The target was a polyprenyl synthetase from Actinomycetes.

Target sequence: MTPALRAGKPEHVLAALRSAGRHLGLAFQIFNDVEDIWGDPTVTGKPVRSDILRRNPTFPVLAALSTDSPAGERLRRLWHADGTTAAHLQEMADLVEESGSRHTAEQLSRSHLDSALEHLGRAELSPAASTELTALFDRIVNRTA

Starting minibinder sequence: MSFKELIEERAAGFFGLEEHLEEILLAIADSKNPEFRKKLSDKLVKFLKRQAKKGIIDEKEFREFAEELIKEL

This is the structural model for those sequences.
Amino acid sequence: MTPALRAGKPEHVLAALRSAGRHLGLAFQIFNDVEDIWGDPTVTGKPVRSDILRRNPTFPVLAALSTDSPAGERLRRLWHADGTTAAHLQEMADLVEESGSRHTAEQLSRSHLDSALEHLGRAELSPAASTELTALFDRIVNRTA
Amino acid sequence: MSFKELIEERAAGFFGLEEHLEEILLAIADSKNPEFRKKLSDKLVKFLKRQAKKGIIDEKEFREFAEELIKEL
């Protein structure tokens, strides 16, 4: 199936879809990282800040841990300590936001979605396929639609 | 290790998934049946929503999902 699916496709179509897929995946992953920290658990369907609780270094946390600022310094201390209460997780989330890293992650996710849509446009697909994939990309990253 | 290197290392972990995503996007793009395109899109969205609830995209589960989806072609 897969070889037959690619047969006869111009290289620029395959390259465009490959690049679109890569950017879409990154946009999705970063969006999920932001939603773990600041998303509404009644919408996300998972416990708040599960990644912070597990000390899983996601994109917004990695950015904040790397800042040269008082918020970054305090976050690094809390990250390496053993605190697991809701208050500890809340303080770490607040420090990530105070460092500007929430905004950075949100902008990075949007930038990758925009790039995915740009590469999709280069595939020059039929209008029907282009419309469906554009709607799909928005549904995957924004998930409110 | 720098922030840039950390971000690149996290992104590299995703590369194993992009091949499967490319295959699904190509299958959607190649279909001439609009109802079938929508069905594939709906299934992908549903799968990714389930993965997001788990907090990770499991590479093996994504591969198996992609293989199963392609069988419907």

All structures and binding effects described here were computed, and none was measured.

## Design 1

Binder Arg37 was changed to Gly and Ser41 to Trp. Set against the parent (the best design so far), predicted binding was far inferior. Arg37 had rested on target Ala128 and Glu132, while Ser41 hydrogen-bonded to Glu132 and touched Leu136. The variant could not be placed reliably. Glycine may have weakened the second helix, or tryptophan may have been too bulky.

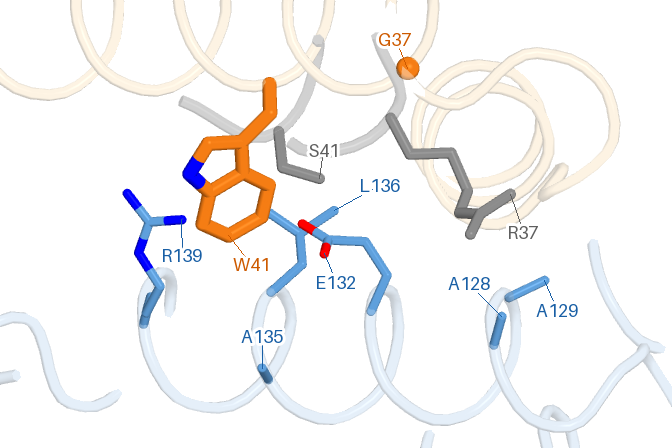
Arg37 to Gly and Ser41 to Trp, overlaid on the parent's pose near target Glu132 and Leu136, with old side chains gray, new ones orange and target residues blue. These views use one predicted model apiece and draw its polar contacts as dashes; the text follows the consensus of the predictions, so the two can differ.

## Design 2

Changing Leu6 to His and Ile7 to Thr appeared neutral for predicted binding, and the parent stayed. These first-helix positions still met target Leu62 and Phe59, respectively, suggesting that the hydrophobic patch tolerated some polarity.

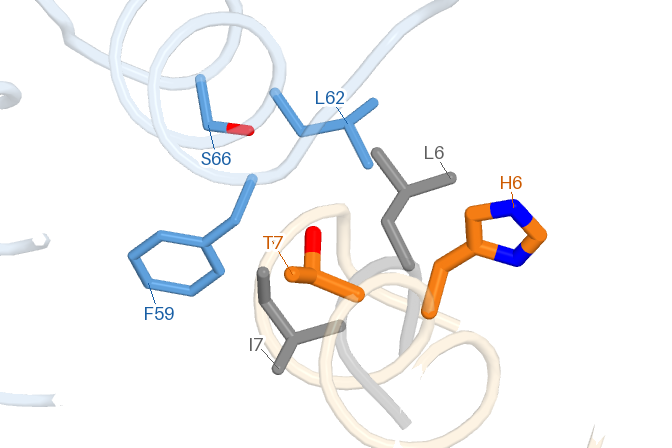
Leu6 to His and Ile7 to Thr beside target Phe59 and Leu62.

## Design 3

After Phe15 to Lys and Leu48 to Met, modelled binding moved upward, and both were carried forward. Phe15 had only grazed target Arg22, and lysine made no lasting contact. Met48, like leucine, lay against target Phe28 and Ile140. Flexible methionine may have fitted better, but the contacts did not explain the gain.

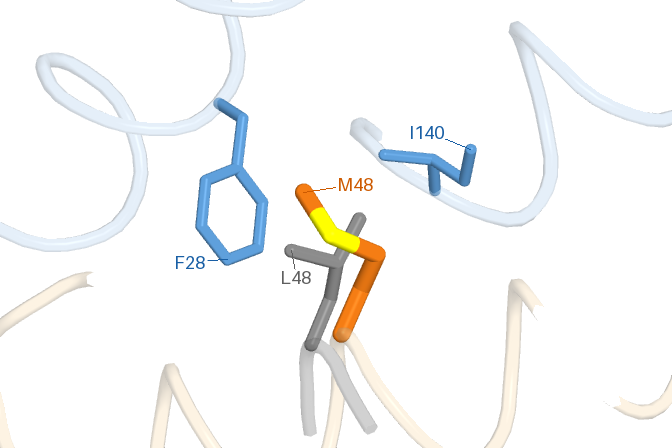
Leu48 to Met beside target Phe28 and Ile140.

## Design 4

The variant with Phe3 to Ala and Glu19 to Asp proved superior to the parent in predicted binding, and replaced it. Ala3 kept contact with target Leu62 and Ala63 and added Phe59, perhaps because the helix could settle closer. Glu19 had scarcely reached target Arg6, whereas Asp19 made a backbone hydrogen bond with it and a salt bridge with Arg18. Either substitution could have been responsible.

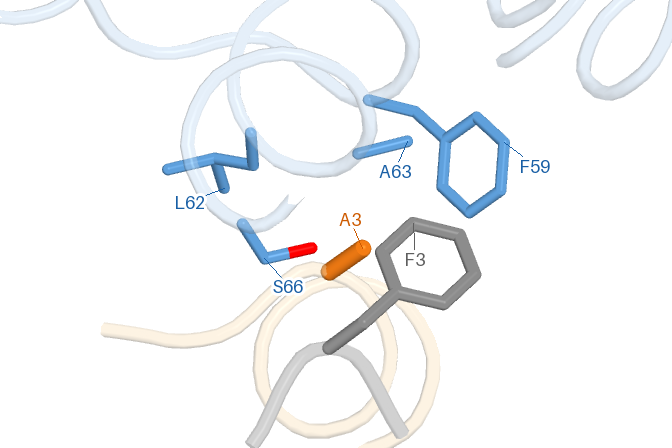
Phe3 to Ala beside target Phe59, Leu62 and Ala63.

## Design 5

Glu23 to Ile with Arg37 to Ile amounted to a predicted loss for binding, and both were dropped. Ile23 touched target Leu5 and Arg6 but could not keep glutamate's salt bridge to Arg6. Ile37 still met target Glu132, though without a complementary charge. Hydrophobic contact seemed a poor exchange for charge at one or both sites.

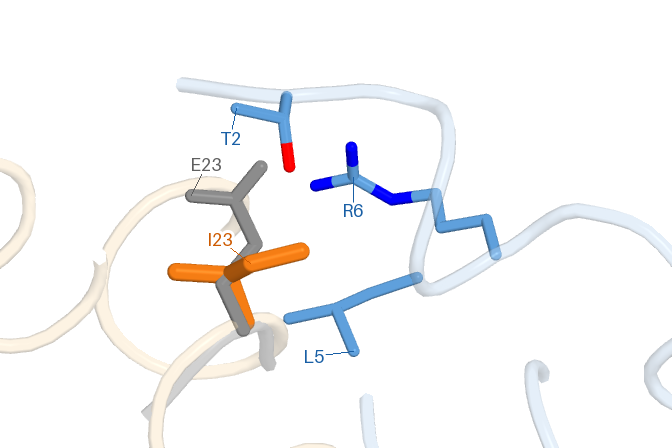
Glu23 to Ile beside target Leu5 and Arg6.

## Design 6

With Ala27 to Thr and Met48 to Gln, computed binding fell sharply, and the parent stood. Position 27 only brushed target Leu5 in either form. Gln48 retained target Phe28 and Ile140 and added a hydrogen bond to the Ile140 backbone. That bond may not have repaid the cost of desolvating an amide among hydrophobic groups, although threonine's lower helix propensity could also have mattered.

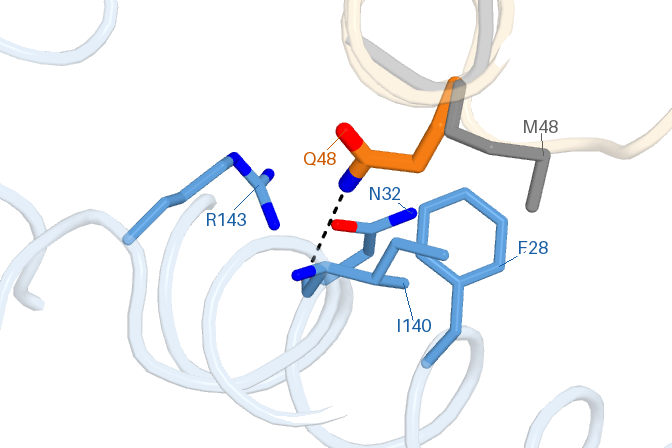
Met48 to Gln beside target Phe28 and Ile140.

## Design 7

The variant with Ile7 to Leu and Leu73 to Pro was indistinguishable from the parent in predicted binding, and was not kept. Leu7 held target Ile30 and Phe59 but lost Leu108, and the terminal proline let go of target Leu5. Neither lost contact seemed essential.

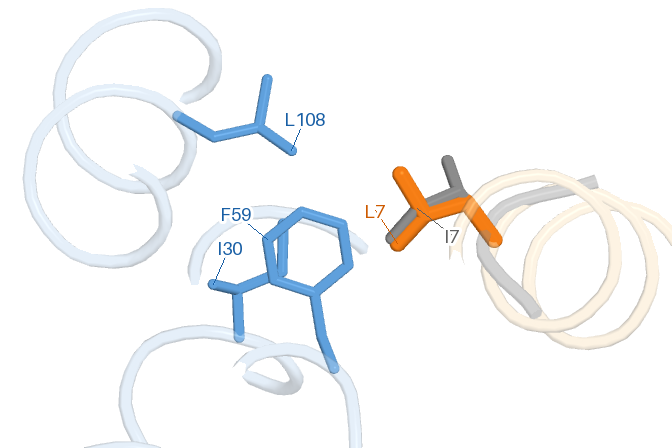
Ile7 to Leu near target Ile30, Phe59 and Leu108.

## Design 8

Arg10 to Met with Lys46 to Glu made little difference to predicted binding, so the parent remained. Met10 stayed against target Gln29 and traded a salt bridge with Asp33 for contact with Leu26, plausibly an even exchange. Binder position 46 had no lasting partner with either charge.

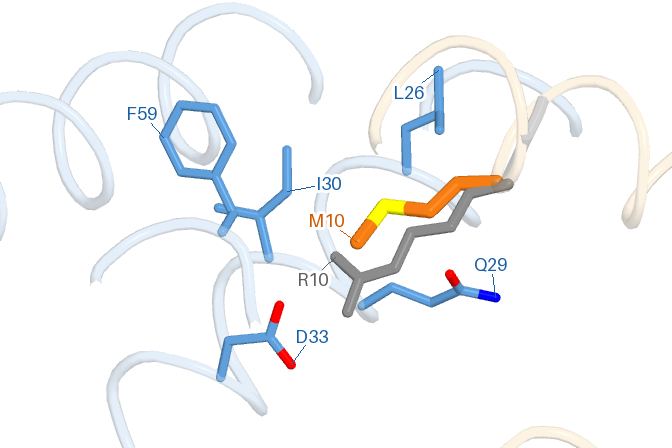
Arg10 to Met near target Leu26, Gln29 and Asp33.

## Design 9

After Ile28 to Pro and Ile70 to Thr, modelled binding moved downward, and neither was retained. Pro28 still touched target Leu133, but proline lacks the amide hydrogen a helix needs and may have distorted it. In the third helix, Thr70 largely withdrew from target Thr2 and Leu5. Binder Ser41 also lost its hydrogen bond to target Glu132.

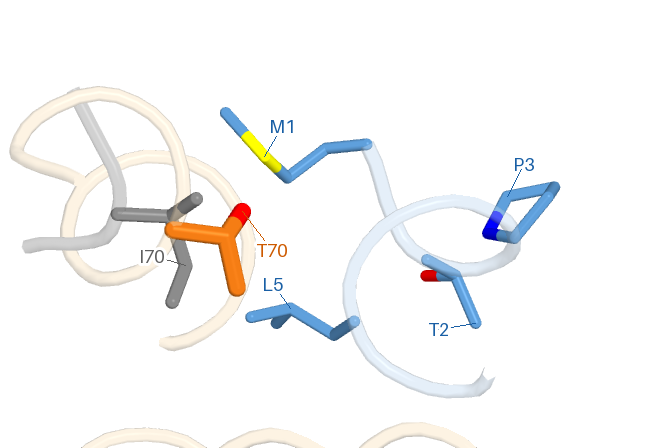
Ile70 to Thr near target Thr2 and Leu5.

## Design 10

The variant with Glu22 to Tyr and Arg37 to Phe was predicted to bind far less well than the parent, and was discarded. Tyr22 lay against target Leu17 and Arg18, giving up salt bridges to Arg6 and Arg18. Phe37 met target Glu132 and added Ala129. Distant binder Ala3 left its hydrophobic patch, suggesting that the bulky rings had shifted the pose.

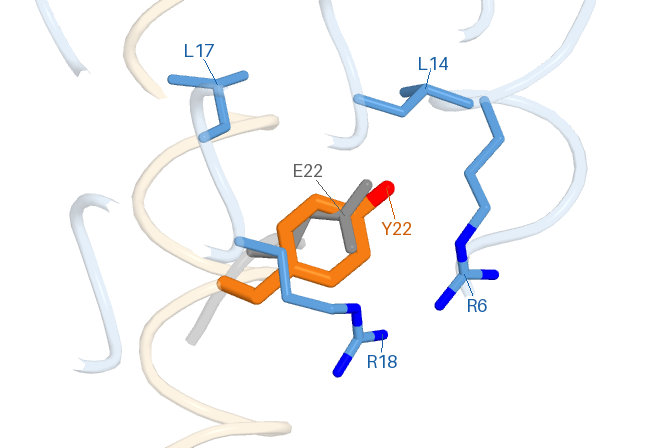
Glu22 to Tyr among target Arg6, Leu17 and Arg18.

## Design 11

Leu6 to Tyr with Ala11 to Asp was a predicted gain for binding, and this design became the parent. Tyr6 preserved leucine's contacts with target Thr58, Phe59 and Leu62 and hydrogen-bonded to Asp33, which lost its salt bridge to binder Arg10. Asp11 stayed against target Leu26 and formed a salt bridge with Arg22. Each thus added a polar partner without surrendering packing, a likely basis for their joint benefit.

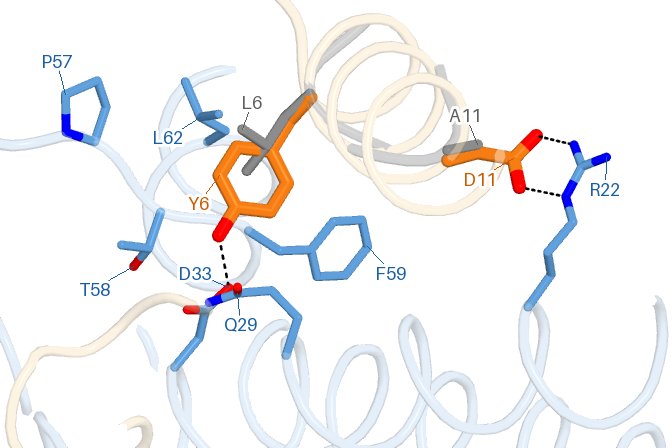
Leu6 to Tyr and Ala11 to Asp near target Arg22, Asp33, Phe59 and Leu62.

## Design 12

With Ala3 to Ser and Glu22 to Leu, computed binding held about level, and the parent was kept. Ser3 reproduced alanine's contacts. Leu22 gave up the salt bridges but lay against target Arg6, Leu14, Leu17 and Arg18. Binder Asp19 now paired with both arginines, which may have compensated.

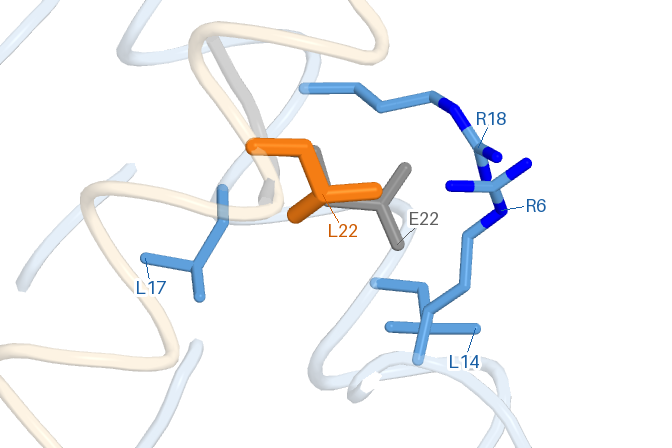
Glu22 to Leu among target Arg6, Leu14, Leu17 and Arg18.

## Design 13

The variant with Ser2 to Ile and Ile57 to Met matched the parent in predicted binding and did not replace it. Position 2 remained at the fringe of target Leu62. In the binder's loop, Met57 covered target Phe28 as isoleucine had, so either hydrophobic side chain seemed adequate.

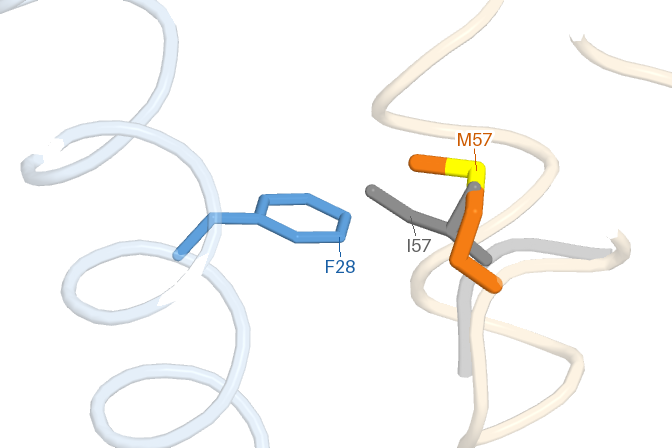
Ile57 to Met beside target Phe28.

## Design 14

Tyr6 to Phe with Glu22 to Asp was a predicted setback for binding, and both were dropped. Phe6 kept its packing but lacked the hydroxyl that bonded to target Asp33, which paired again with binder Arg10. The shorter Asp22 kept its salt bridges but no longer reached target Leu14. Either loss could have accounted for the decline.

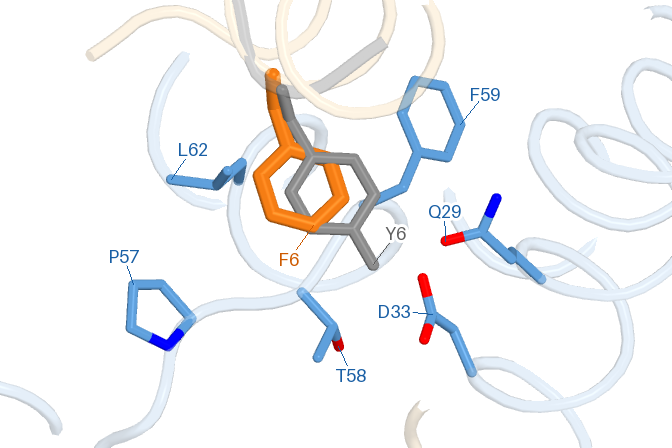
Tyr6 to Phe near target Asp33, Thr58, Phe59 and Leu62.

## Design 15

After Phe14 to Asp and Ala27 to Ile, modelled binding declined, and the parent stayed. Phe14 had spread over target Arg22, Gly25, Leu26 and Gln29, whereas aspartate found no stable partner. Ile27 made firmer contact with target Leu5. Losing the ring, well suited to the flat surface over a glycine, seemed the likelier cause.

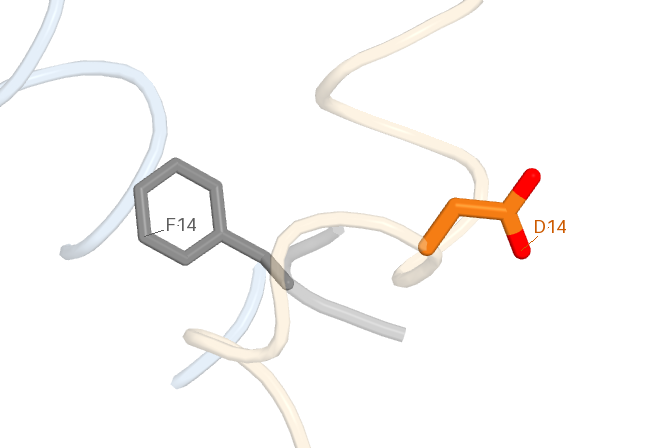
Phe14 to Asp, with the old binder overlaid on the new pose and no target residue near enough to draw.

## Design 16

The variant with Glu22 to Met and Ile57 to His was inferior to the parent in predicted binding, and was set aside. Met22 lost the salt bridges and touched the same target residues as Leu22 had, while His57 came away from target Phe28. Since leucine had been tolerated at 22, the lost Phe28 contact was a plausible culprit, though binder Asp19 also paired less fully with the arginines here.

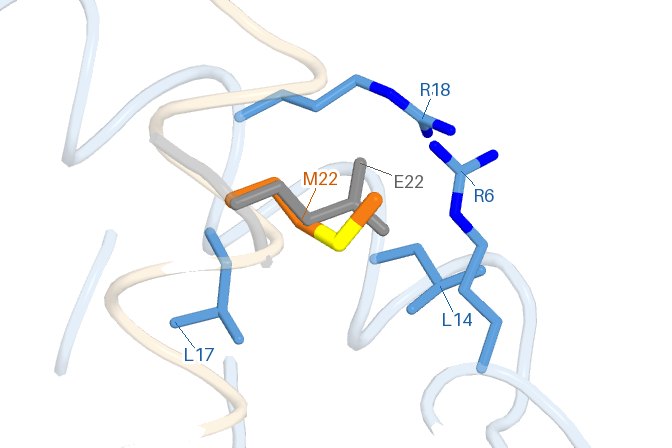
Glu22 to Met among target Arg6, Leu14, Leu17 and Arg18.

## Design 17

Glu18 to Ala with Ala52 to Gly left predicted binding essentially unchanged, and neither was adopted. Ala18 still touched target Arg18 but lost the salt bridge to Arg22. Gly52 left target Phe28, and its backbone hydrogen bond switched from target Lys46 to Asn32. The original contacts appeared dispensable.

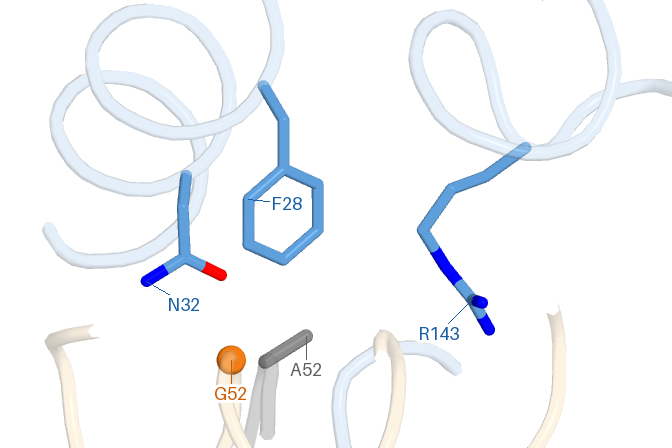
Ala52 to Gly near target Phe28 and Asn32.

## What the predictions favored

Design 11 was the best overall, with a confidently modelled interface and far better predicted binding than the start. It carried Phe3 to Ala, Leu6 to Tyr, Ala11 to Asp, Phe15 to Lys, Glu19 to Asp and Leu48 to Met.

Final sequence: MSAKEYIEERDAGFKGLEDHLEEILLAIADSKNPEFRKKLSDKLVKFMKRQAKKGIIDEKEFREFAEELIKEL

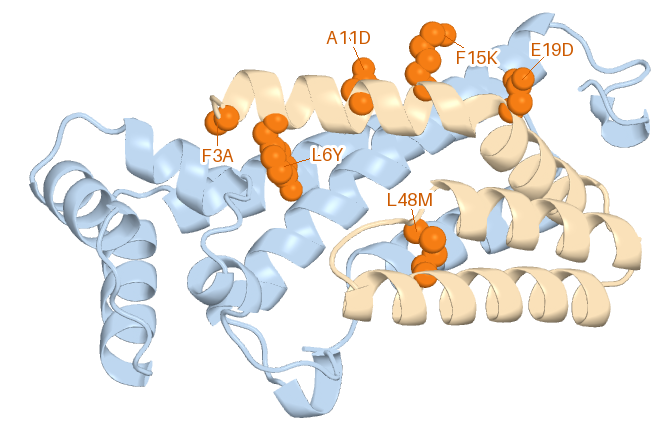
The final complex, with the target pale blue, the binder pale orange and the substituted side chains as orange spheres.

Because substitutions came in pairs, preferences at single positions remained inferences. Along the binder's first helix, the predictions favored a small residue at 3 against target Phe59 and Leu62, tyrosine at 6 reaching target Asp33, and phenylalanine at 14 over target Gly25. They favored acids at 11, 19 and 23 facing target Arg22, Arg18 and Arg6. Glutamate suited position 22, although leucine was tolerated there.

On the binder's second helix and following loop, the predictions favored keeping Arg37 and Ser41 beside target Glu132, with methionine at 48 and isoleucine or methionine at 57 against target Phe28. They disfavored designs that replaced Arg37, put polar residues at 48 or 57 or aspartate at 14, introduced large rings at 22 or 41, or placed proline within the first helix.